User: An exposed phenylalanine sits on the helical face of this target, a DUF2564 domain-containing protein from Bacillaceae. The binder is a nanobody, with residues numbered sequentially along each chain.

The target sequence is: MIDDALHALHHAEKAVVDAQGNPGSGEFQRAFQKLQLAKEQIKKHQNDELDPEERHHLDLAAEQAIHLHETLESLEDQGPL

The starting nanobody is: QVQLVESGGGLVQAGGSLRLSCVVSGSVEDVFAMGWYRQAPGKQRELVAAILSSGYKVYVDSVKGRFTISKDNAKKTVYLQMNSLKPEDTADYFCNLQNMRSINDDVWGQGTQVTVSS

Predicted complex (target, then binder):
């Protein structure tokens, strides 16, 4: 089951949204850590024998994780100054 | 082709210091972050510190105030300065590079052992 990976990604998404709405340094760091956990869960399933629908959802999750990297990078460029 | 080579591990007494280095070879584009993970025998590998391409730094709570991550872009090297070392810091330390293209293209070094004796 890939549900743990999808849940971890959802939590990372929420943490990134929180960082966007509250530019304090603690929210950014929390979002980064949650994103790392989500990536680990997604990668854990890469070698699993998944049906085509599960594989598709896992691939979408991996792409979303990259979009979250882009979002976090743009926040740090603006700085919490 | 990107490769990471760690160095700087070794034996040290509790309270001592070590500086780990991670040299990046090859063409490096679209980097999100570089960082250090560690793995003690029988435990899962855990994040220690990361530095994002912008220079923003992340630390786990257990190392804040003792460890400092830094980078030298001209030398393509990331450092981990480890001060006030404790026996519980004993582990294999791994350098990691994450790019913006795919989570499956993360690069890992071979690891460098840090042993802190009491």
């Amino acid at each position: 089951m890939i549900d743990d990976a999808l849940h971890a990604l959802h939590h990372a998404e929420k943490a990134v949204v929180d960082a966007q709405g509250n530019p304090g340094s603690g929210e950014f760091q929390r979002a980064f850590q949650k994103l790392q956990l989500a990536k680990e869960q997604i990668k854990k399933h890469q070698n699993d024998e998944l049906d085509p629908e599960e594989r598709h959802h896992l691939d979408l999750a991996a792409e979303q994780a990259i979009h979250l990297h882009e979002t976090l990078e743009s926040l740090e460029d603006q700085g919490p100054l | 082709q990107v490769q990471l080579v760690e160095s700087g591990g070794g034996l040290v007494q509790a309270g001592g210091s070590l500086r780990l280095s991670c040299v990046v070879s090859g063409s490096v584009e679209d980097v999100f972050a570089m960082g250090w993970y560690r793995q003690a025998p029988g435990k899962q590998r855990e994040l220690v510190a990361a530095i994002l391409s912008s220079g923003y730094k992340v630390y786990v709570d257990s190392v804040k105030g003792r460890f400092t991550i830094s980078k030298d872009n001209a030398k393509k090297t990331v450092y981990l300065q480890m001060n006030s070392l404790k026996p519980e810091d004993t582990a294999d330390y791994f350098c990691n590079l994450q790019n913006m293209r795919s989570i499956n293209d993360d690069v890992w070094g071979q690891g460098t052992q840090v042993t802190v004796s009491s």

How do they meet?

Expert: Every structure and outcome here is a computed prediction, with nothing measured experimentally. That phenylalanine, target Phe32, is surrounded by the binder's own Phe32 and Ala33 from CDR1, framework Leu47, and Ala50, Leu52 and Val58 from CDR2. CDR2 also reaches target Phe28, Gln29 and Glu76, while CDR3 lies across target Lys39, Lys43, Ile66 and His69.

User: What do binder edits Lys57Thr, Met100Arg and Asp106Glu do together?

Expert: Predicted affinity increases greatly, making this variant the current lead. In CDR3, Met100 rests against target His69 and Glu70, whereas Arg100 forms a salt bridge with Glu73 and a backbone hydrogen bond to His69. Thr57 in CDR2 adds a backbone hydrogen bond to target Gln29. Glu106 keeps the salt bridge to target Lys43 but loses the one to Lys39. The new charge pair plausibly helps, though no edit can be credited alone.

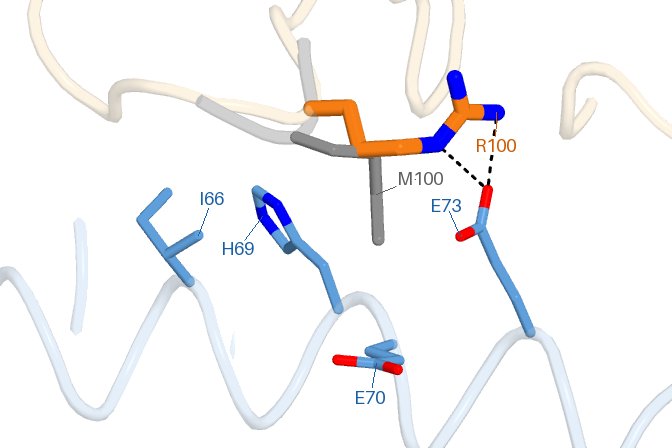
Met100Arg near target Ile66, His69, Glu70 and Glu73, with the old side chain gray, the new one orange and target residues blue. Here and below, any dashes link polar atoms that lie close in one sampled model; a bond that most other predictions lack is treated as absent in the text.

User: And Ile103Asp in CDR3?

Expert: It is predicted to weaken binding severely, leaving no reliable pose. Ile103 nestles among target Ile42, Ala62, Ile66, Lys39 and Lys43. Despite those lysines, the pocket probably favors a hydrocarbon, since burying a carboxylate means stripping away its water.

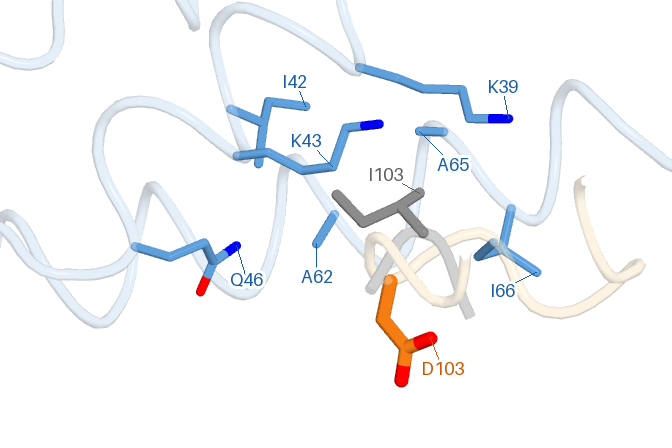
Ile103Asp laid onto the earlier pose, near target Lys39, Ile42, Lys43, Ala62 and Ile66.

User: What about Phe32Arg, Ala50Val and Tyr56His in the binder?

Expert: The trio is predicted to destabilize the complex greatly, and its placement becomes uncertain. In the current lead, binder Phe32 and Ala50 touch target Phe32, and Tyr56 touches target Phe28 and Glu76. Added charge or crowding at the aromatic patch could be responsible, but the effects cannot be separated.

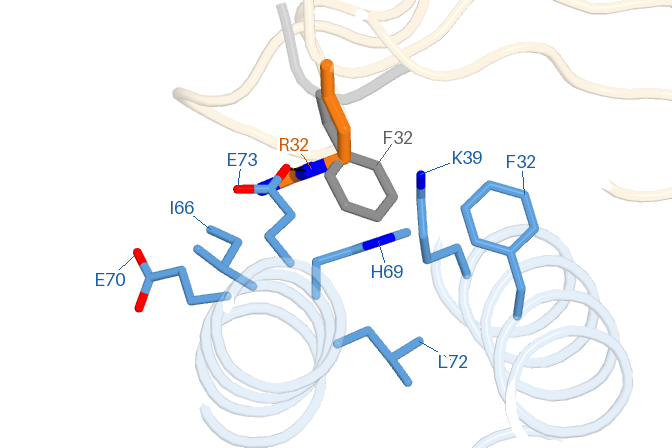
Binder Phe32Arg near target Phe32, Lys39, His69 and Glu73.

User: How does Leu52Ala in CDR2 fare?

Expert: Predicted affinity decreases sharply, with no dependable binding arrangement. Leu52 spans target Phe28 and Phe32, and alanine is probably too short to cover both rings.

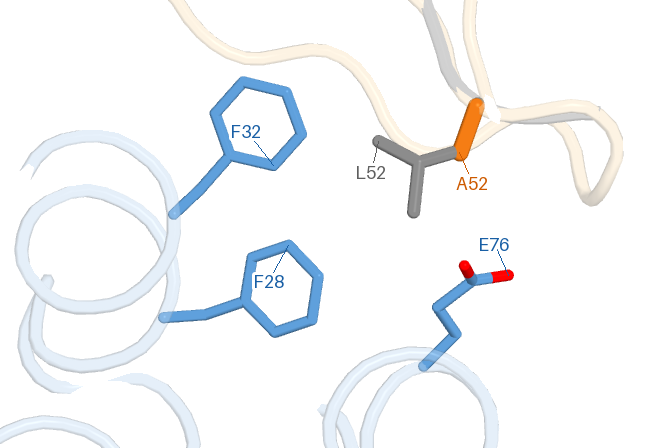
Leu52Ala laid onto the earlier pose, beside target Phe28, Phe32 and Glu76.

User: What follows from binder Phe32Tyr?

Expert: This is predicted to impair binding. Tyrosine keeps the contacts with target Phe32, His69 and Glu73, but neighboring binder Ala33 loses touch with target Phe32. The added hydroxyl finds no hydrogen bond to the target and may disturb the fit.

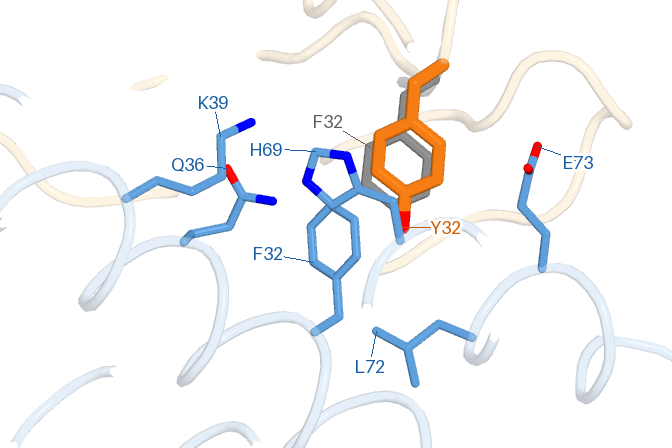
Binder Phe32Tyr near target Phe32, Gln36, His69 and Glu73.

User: And Arg100Ser?

Expert: A large decrease in affinity is predicted. Serine hydrogen-bonds to target Glu73, but the salt bridge and the backbone bond to His69 disappear, as does the bond from binder Thr57 to target Gln29. Arginine's reach and positive charge both seem valuable here.

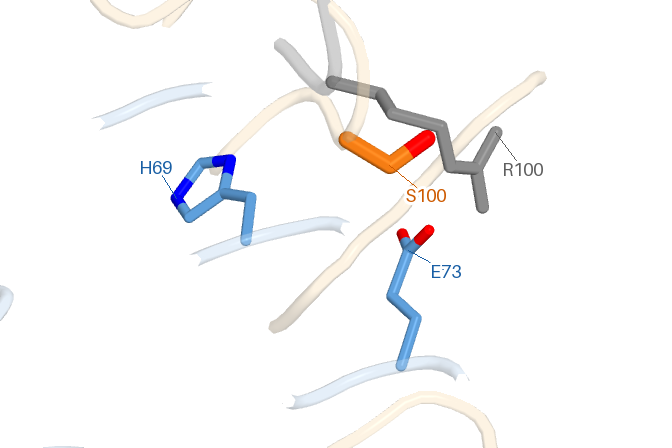
Arg100Ser beside target His69 and Glu73.

User: What does Tyr56Ser do in CDR2?

Expert: It is predicted to strengthen binding, and the variant becomes the current lead. Tyrosine lies against target Phe28 and Glu76, while serine retains only Phe28. The contacts do not explain the gain, though a smaller residue may let the loop settle more easily.

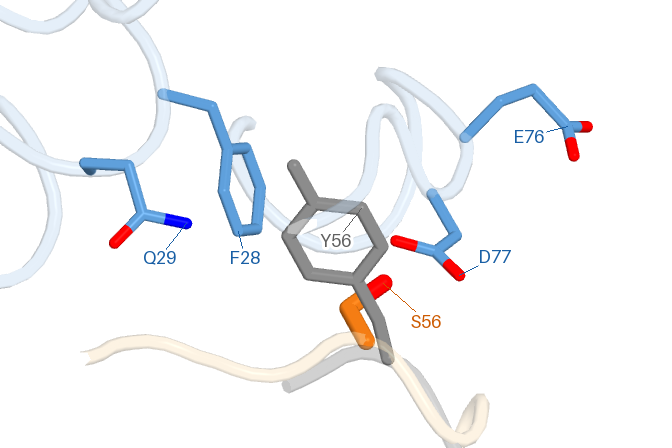
Tyr56Ser near target Phe28, Gln29, Glu76 and Asp77.

User: What about Ala33Glu, Thr57Ile and Asn104Tyr?

Expert: Together they are predicted to impair binding greatly. Glu33 adds a salt bridge to target Lys39 and a hydrogen bond to Gln36, and Ile57 keeps the backbone bond to Gln29. Tyr104 lies against target Ile42, Lys43, Gln46 and Ala62, where asparagine only grazes the surface. However, binder Phe32 leaves target Phe32, and Leu52 leaves target Phe28. That disruption may outweigh the new contacts, whichever edit causes it.

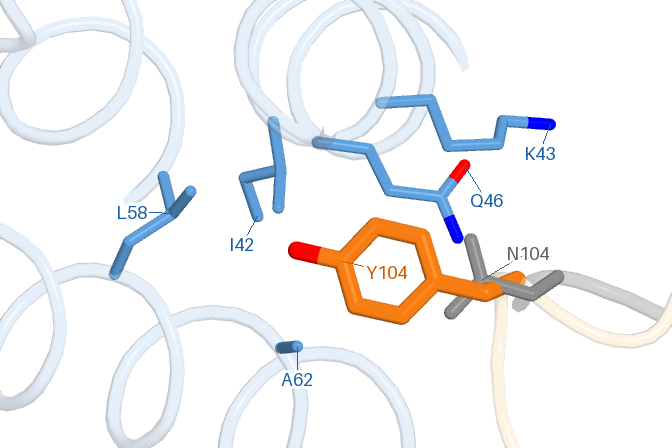
Asn104Tyr near target Ile42, Lys43, Gln46, Leu58 and Ala62.

User: And Arg101Lys in CDR3?

Expert: Predicted affinity is essentially unchanged, so the current lead stays. Both side chains are positive and merely brush target Ile66.

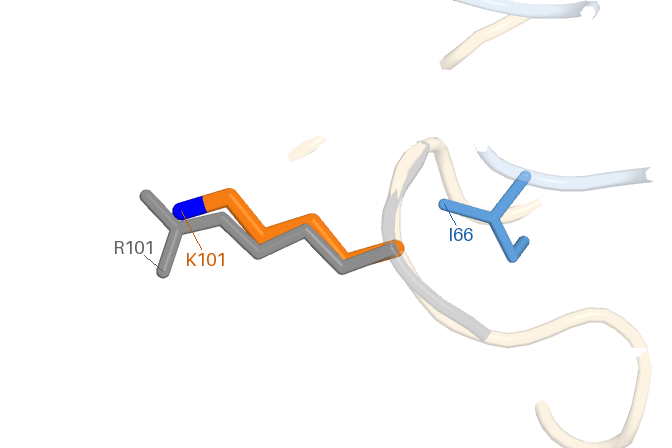
Arg101Lys beside target Ile66.

User: How does binder Phe32Met fare?

Expert: It is predicted to destabilize the complex. Methionine stays on target His69 and adds a backbone bond there, but gives up target Phe32 and Glu73. Binder Ala33 and Leu52 slip off target Phe32 and Phe28, respectively. New polar contacts nearby apparently cannot replace the packing of a flat ring.

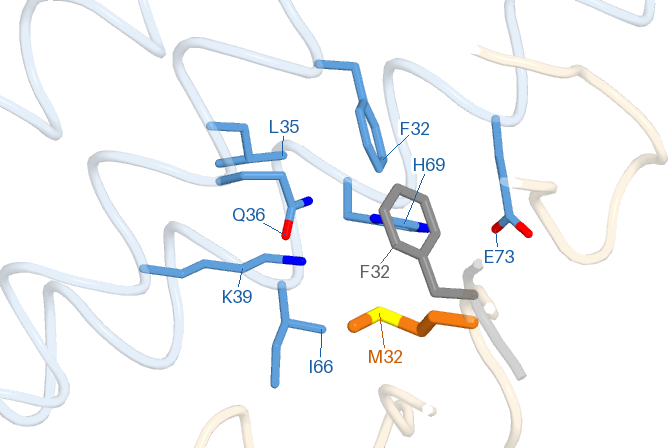
Binder Phe32Met near target Phe32, Ile66, His69 and Glu73.

User: What about binder Phe32Tyr now that Ser56 is present?

Expert: Predicted affinity decreases again. The ring touches target Phe32, His69 and Glu73 as before, and this time Ala33 keeps its contact, so that loss cannot be the general explanation. Burying a hydroxyl may be costly, but the contacts leave the cause open.

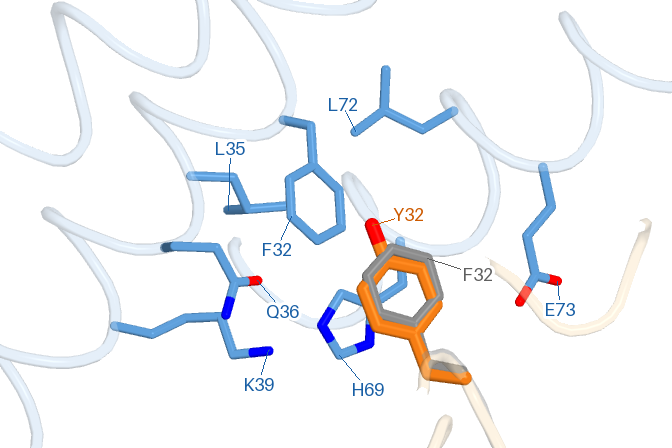
Binder Phe32Tyr near target Phe32, Leu35, His69 and Glu73.

User: And Ser54Gly in CDR2?

Expert: The edit is predicted to stabilize the complex, giving a new current lead. Ser54 has no lasting target contact in the preceding lead. With glycine, the backbone at binder positions 54, 55 and 56 hydrogen-bonds to target Glu76, and binder Ser53 bonds to Glu73. Glycine's flexibility probably lets the turn wrap around the carboxylate.

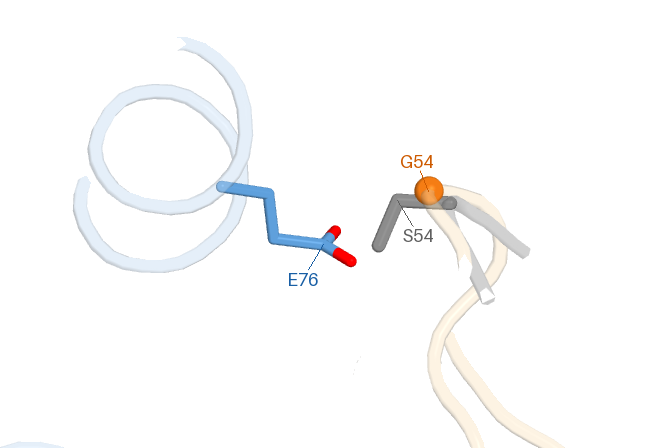
Ser54Gly beside target Glu76.

User: What do Asn99Thr, Arg101Lys and Ser102Asp do in CDR3?

Expert: The combination is predicted to weaken binding. Before and after, position 99 only skims target His69, and the other two skim Ile66. Yet binder Arg100 loses its backbone bond to His69, hinting at a change in loop shape. Arg101Lys alone is neutral in an earlier lead, which casts suspicion on the other two without settling it.

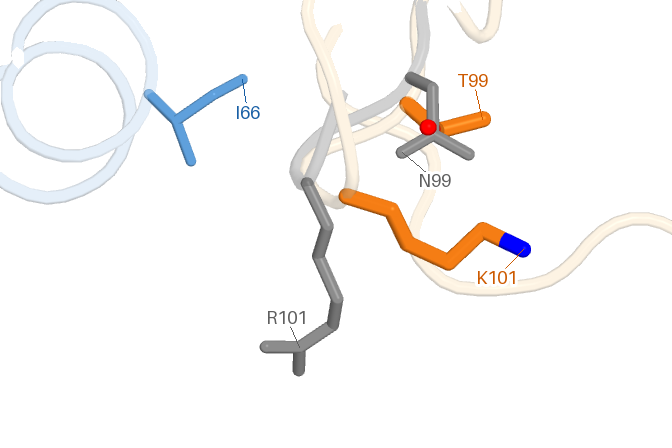
Asn99Thr and Arg101Lys, with target Ile66.

User: And Asn99Leu?

Expert: Predicted binding holds about level, and the edit is not kept. Neither residue does more than graze target His69, so leucine has little surface to bury.

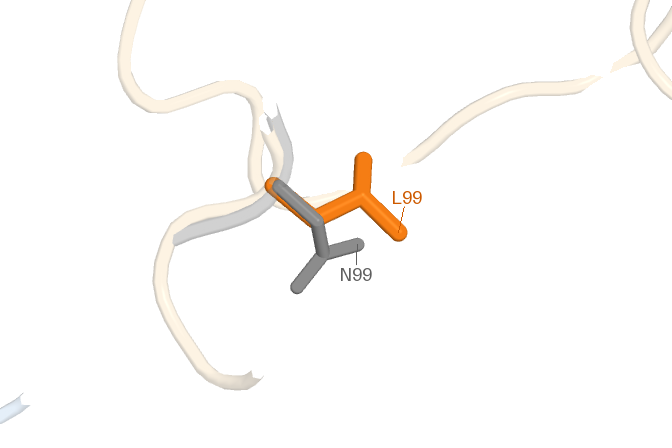
Asn99Leu, with no target residue close enough to be drawn.

User: What comes of Ala33Gly in CDR1?

Expert: Affinity is predicted to decrease. Removing the methyl group ends its contact with target Phe32. Binder Phe32 also leaves that ring, moving toward target Ile66 and Glu70, and Leu52 loses target Phe28. The small alanine seems to hold the surrounding packing in place.

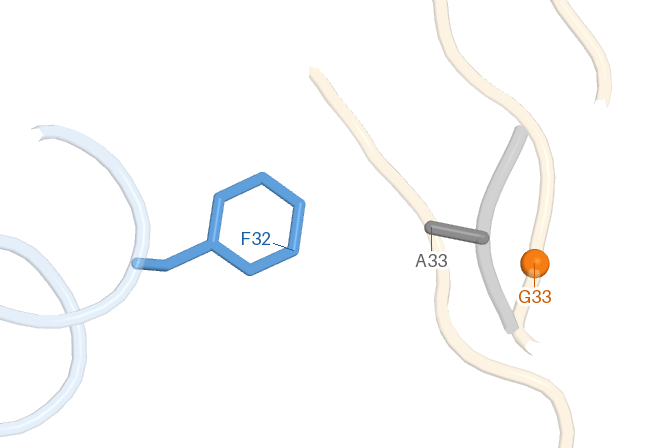
Ala33Gly beside target Phe32.

User: How about Gly54Asp?

Expert: It is predicted to impair binding severely. Aspartate keeps the backbone bond to target Glu76 but places one negative charge beside another. The pose shifts, breaking the bonds from binder Gly55 to Glu76 and from Ser53 to Glu73. Repulsion is a likely cause, perhaps along with lost flexibility.

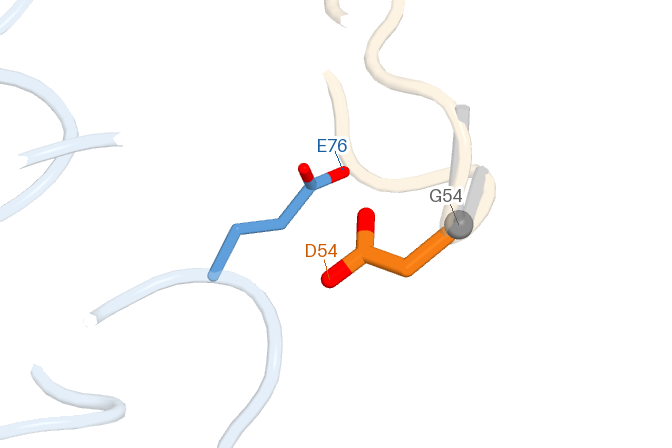
Gly54Asp beside target Glu76, with the old binder laid onto the new pose.

User: Which design comes out best overall?

Expert: The one carrying Ser54Gly, Tyr56Ser, Lys57Thr, Met100Arg and Asp106Glu. Its predicted affinity is far above that of the start, and its interface is modelled with confidence.

Its sequence is: QVQLVESGGGLVQAGGSLRLSCVVSGSVEDVFAMGWYRQAPGKQRELVAAILSGGSTVYVDSVKGRFTISKDNAKKTVYLQMNSLKPEDTADYFCNLQNRRSINDEVWGQGTQVTVSS

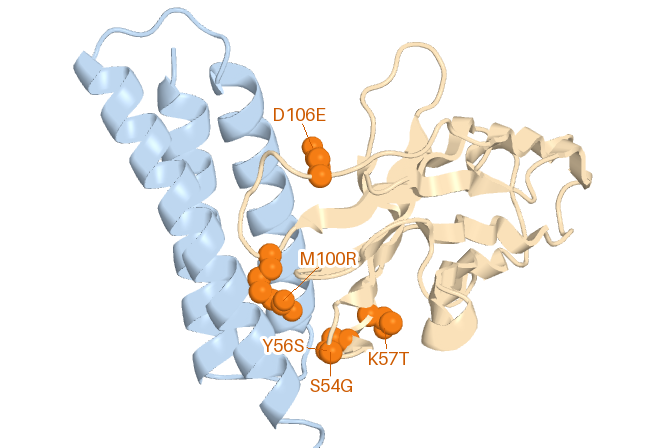
The whole final complex, with the target pale blue, the binder pale orange and side chains that differ from the start as orange spheres.

User: So what does this target want from a binder?

Expert: The predictions favor close nonpolar packing on target Phe28 and Phe32: phenylalanine at binder position 32 rather than tyrosine or methionine, alanine at 33 and leucine at 52. Binder Ile103 suits the pocket formed by target Ile42, Ala62 and Ile66.

At the acidic edge, they favor a long, positive Arg100 facing target Glu73, and a compact turn with Gly54 and Ser56 offering backbone hydrogen bonds to target Glu76. Binder Thr57 and Glu106 reach target Gln29 and Lys43, though their individual worth is unresolved. Binder positions 99 and 101 tolerate leucine and lysine, respectively, without gain.

The predictions argue against aspartate at binder positions 54 and 103, against shortening Ala33, Leu52 or Arg100, and against adding contacts at the expense of the packing around target Phe32.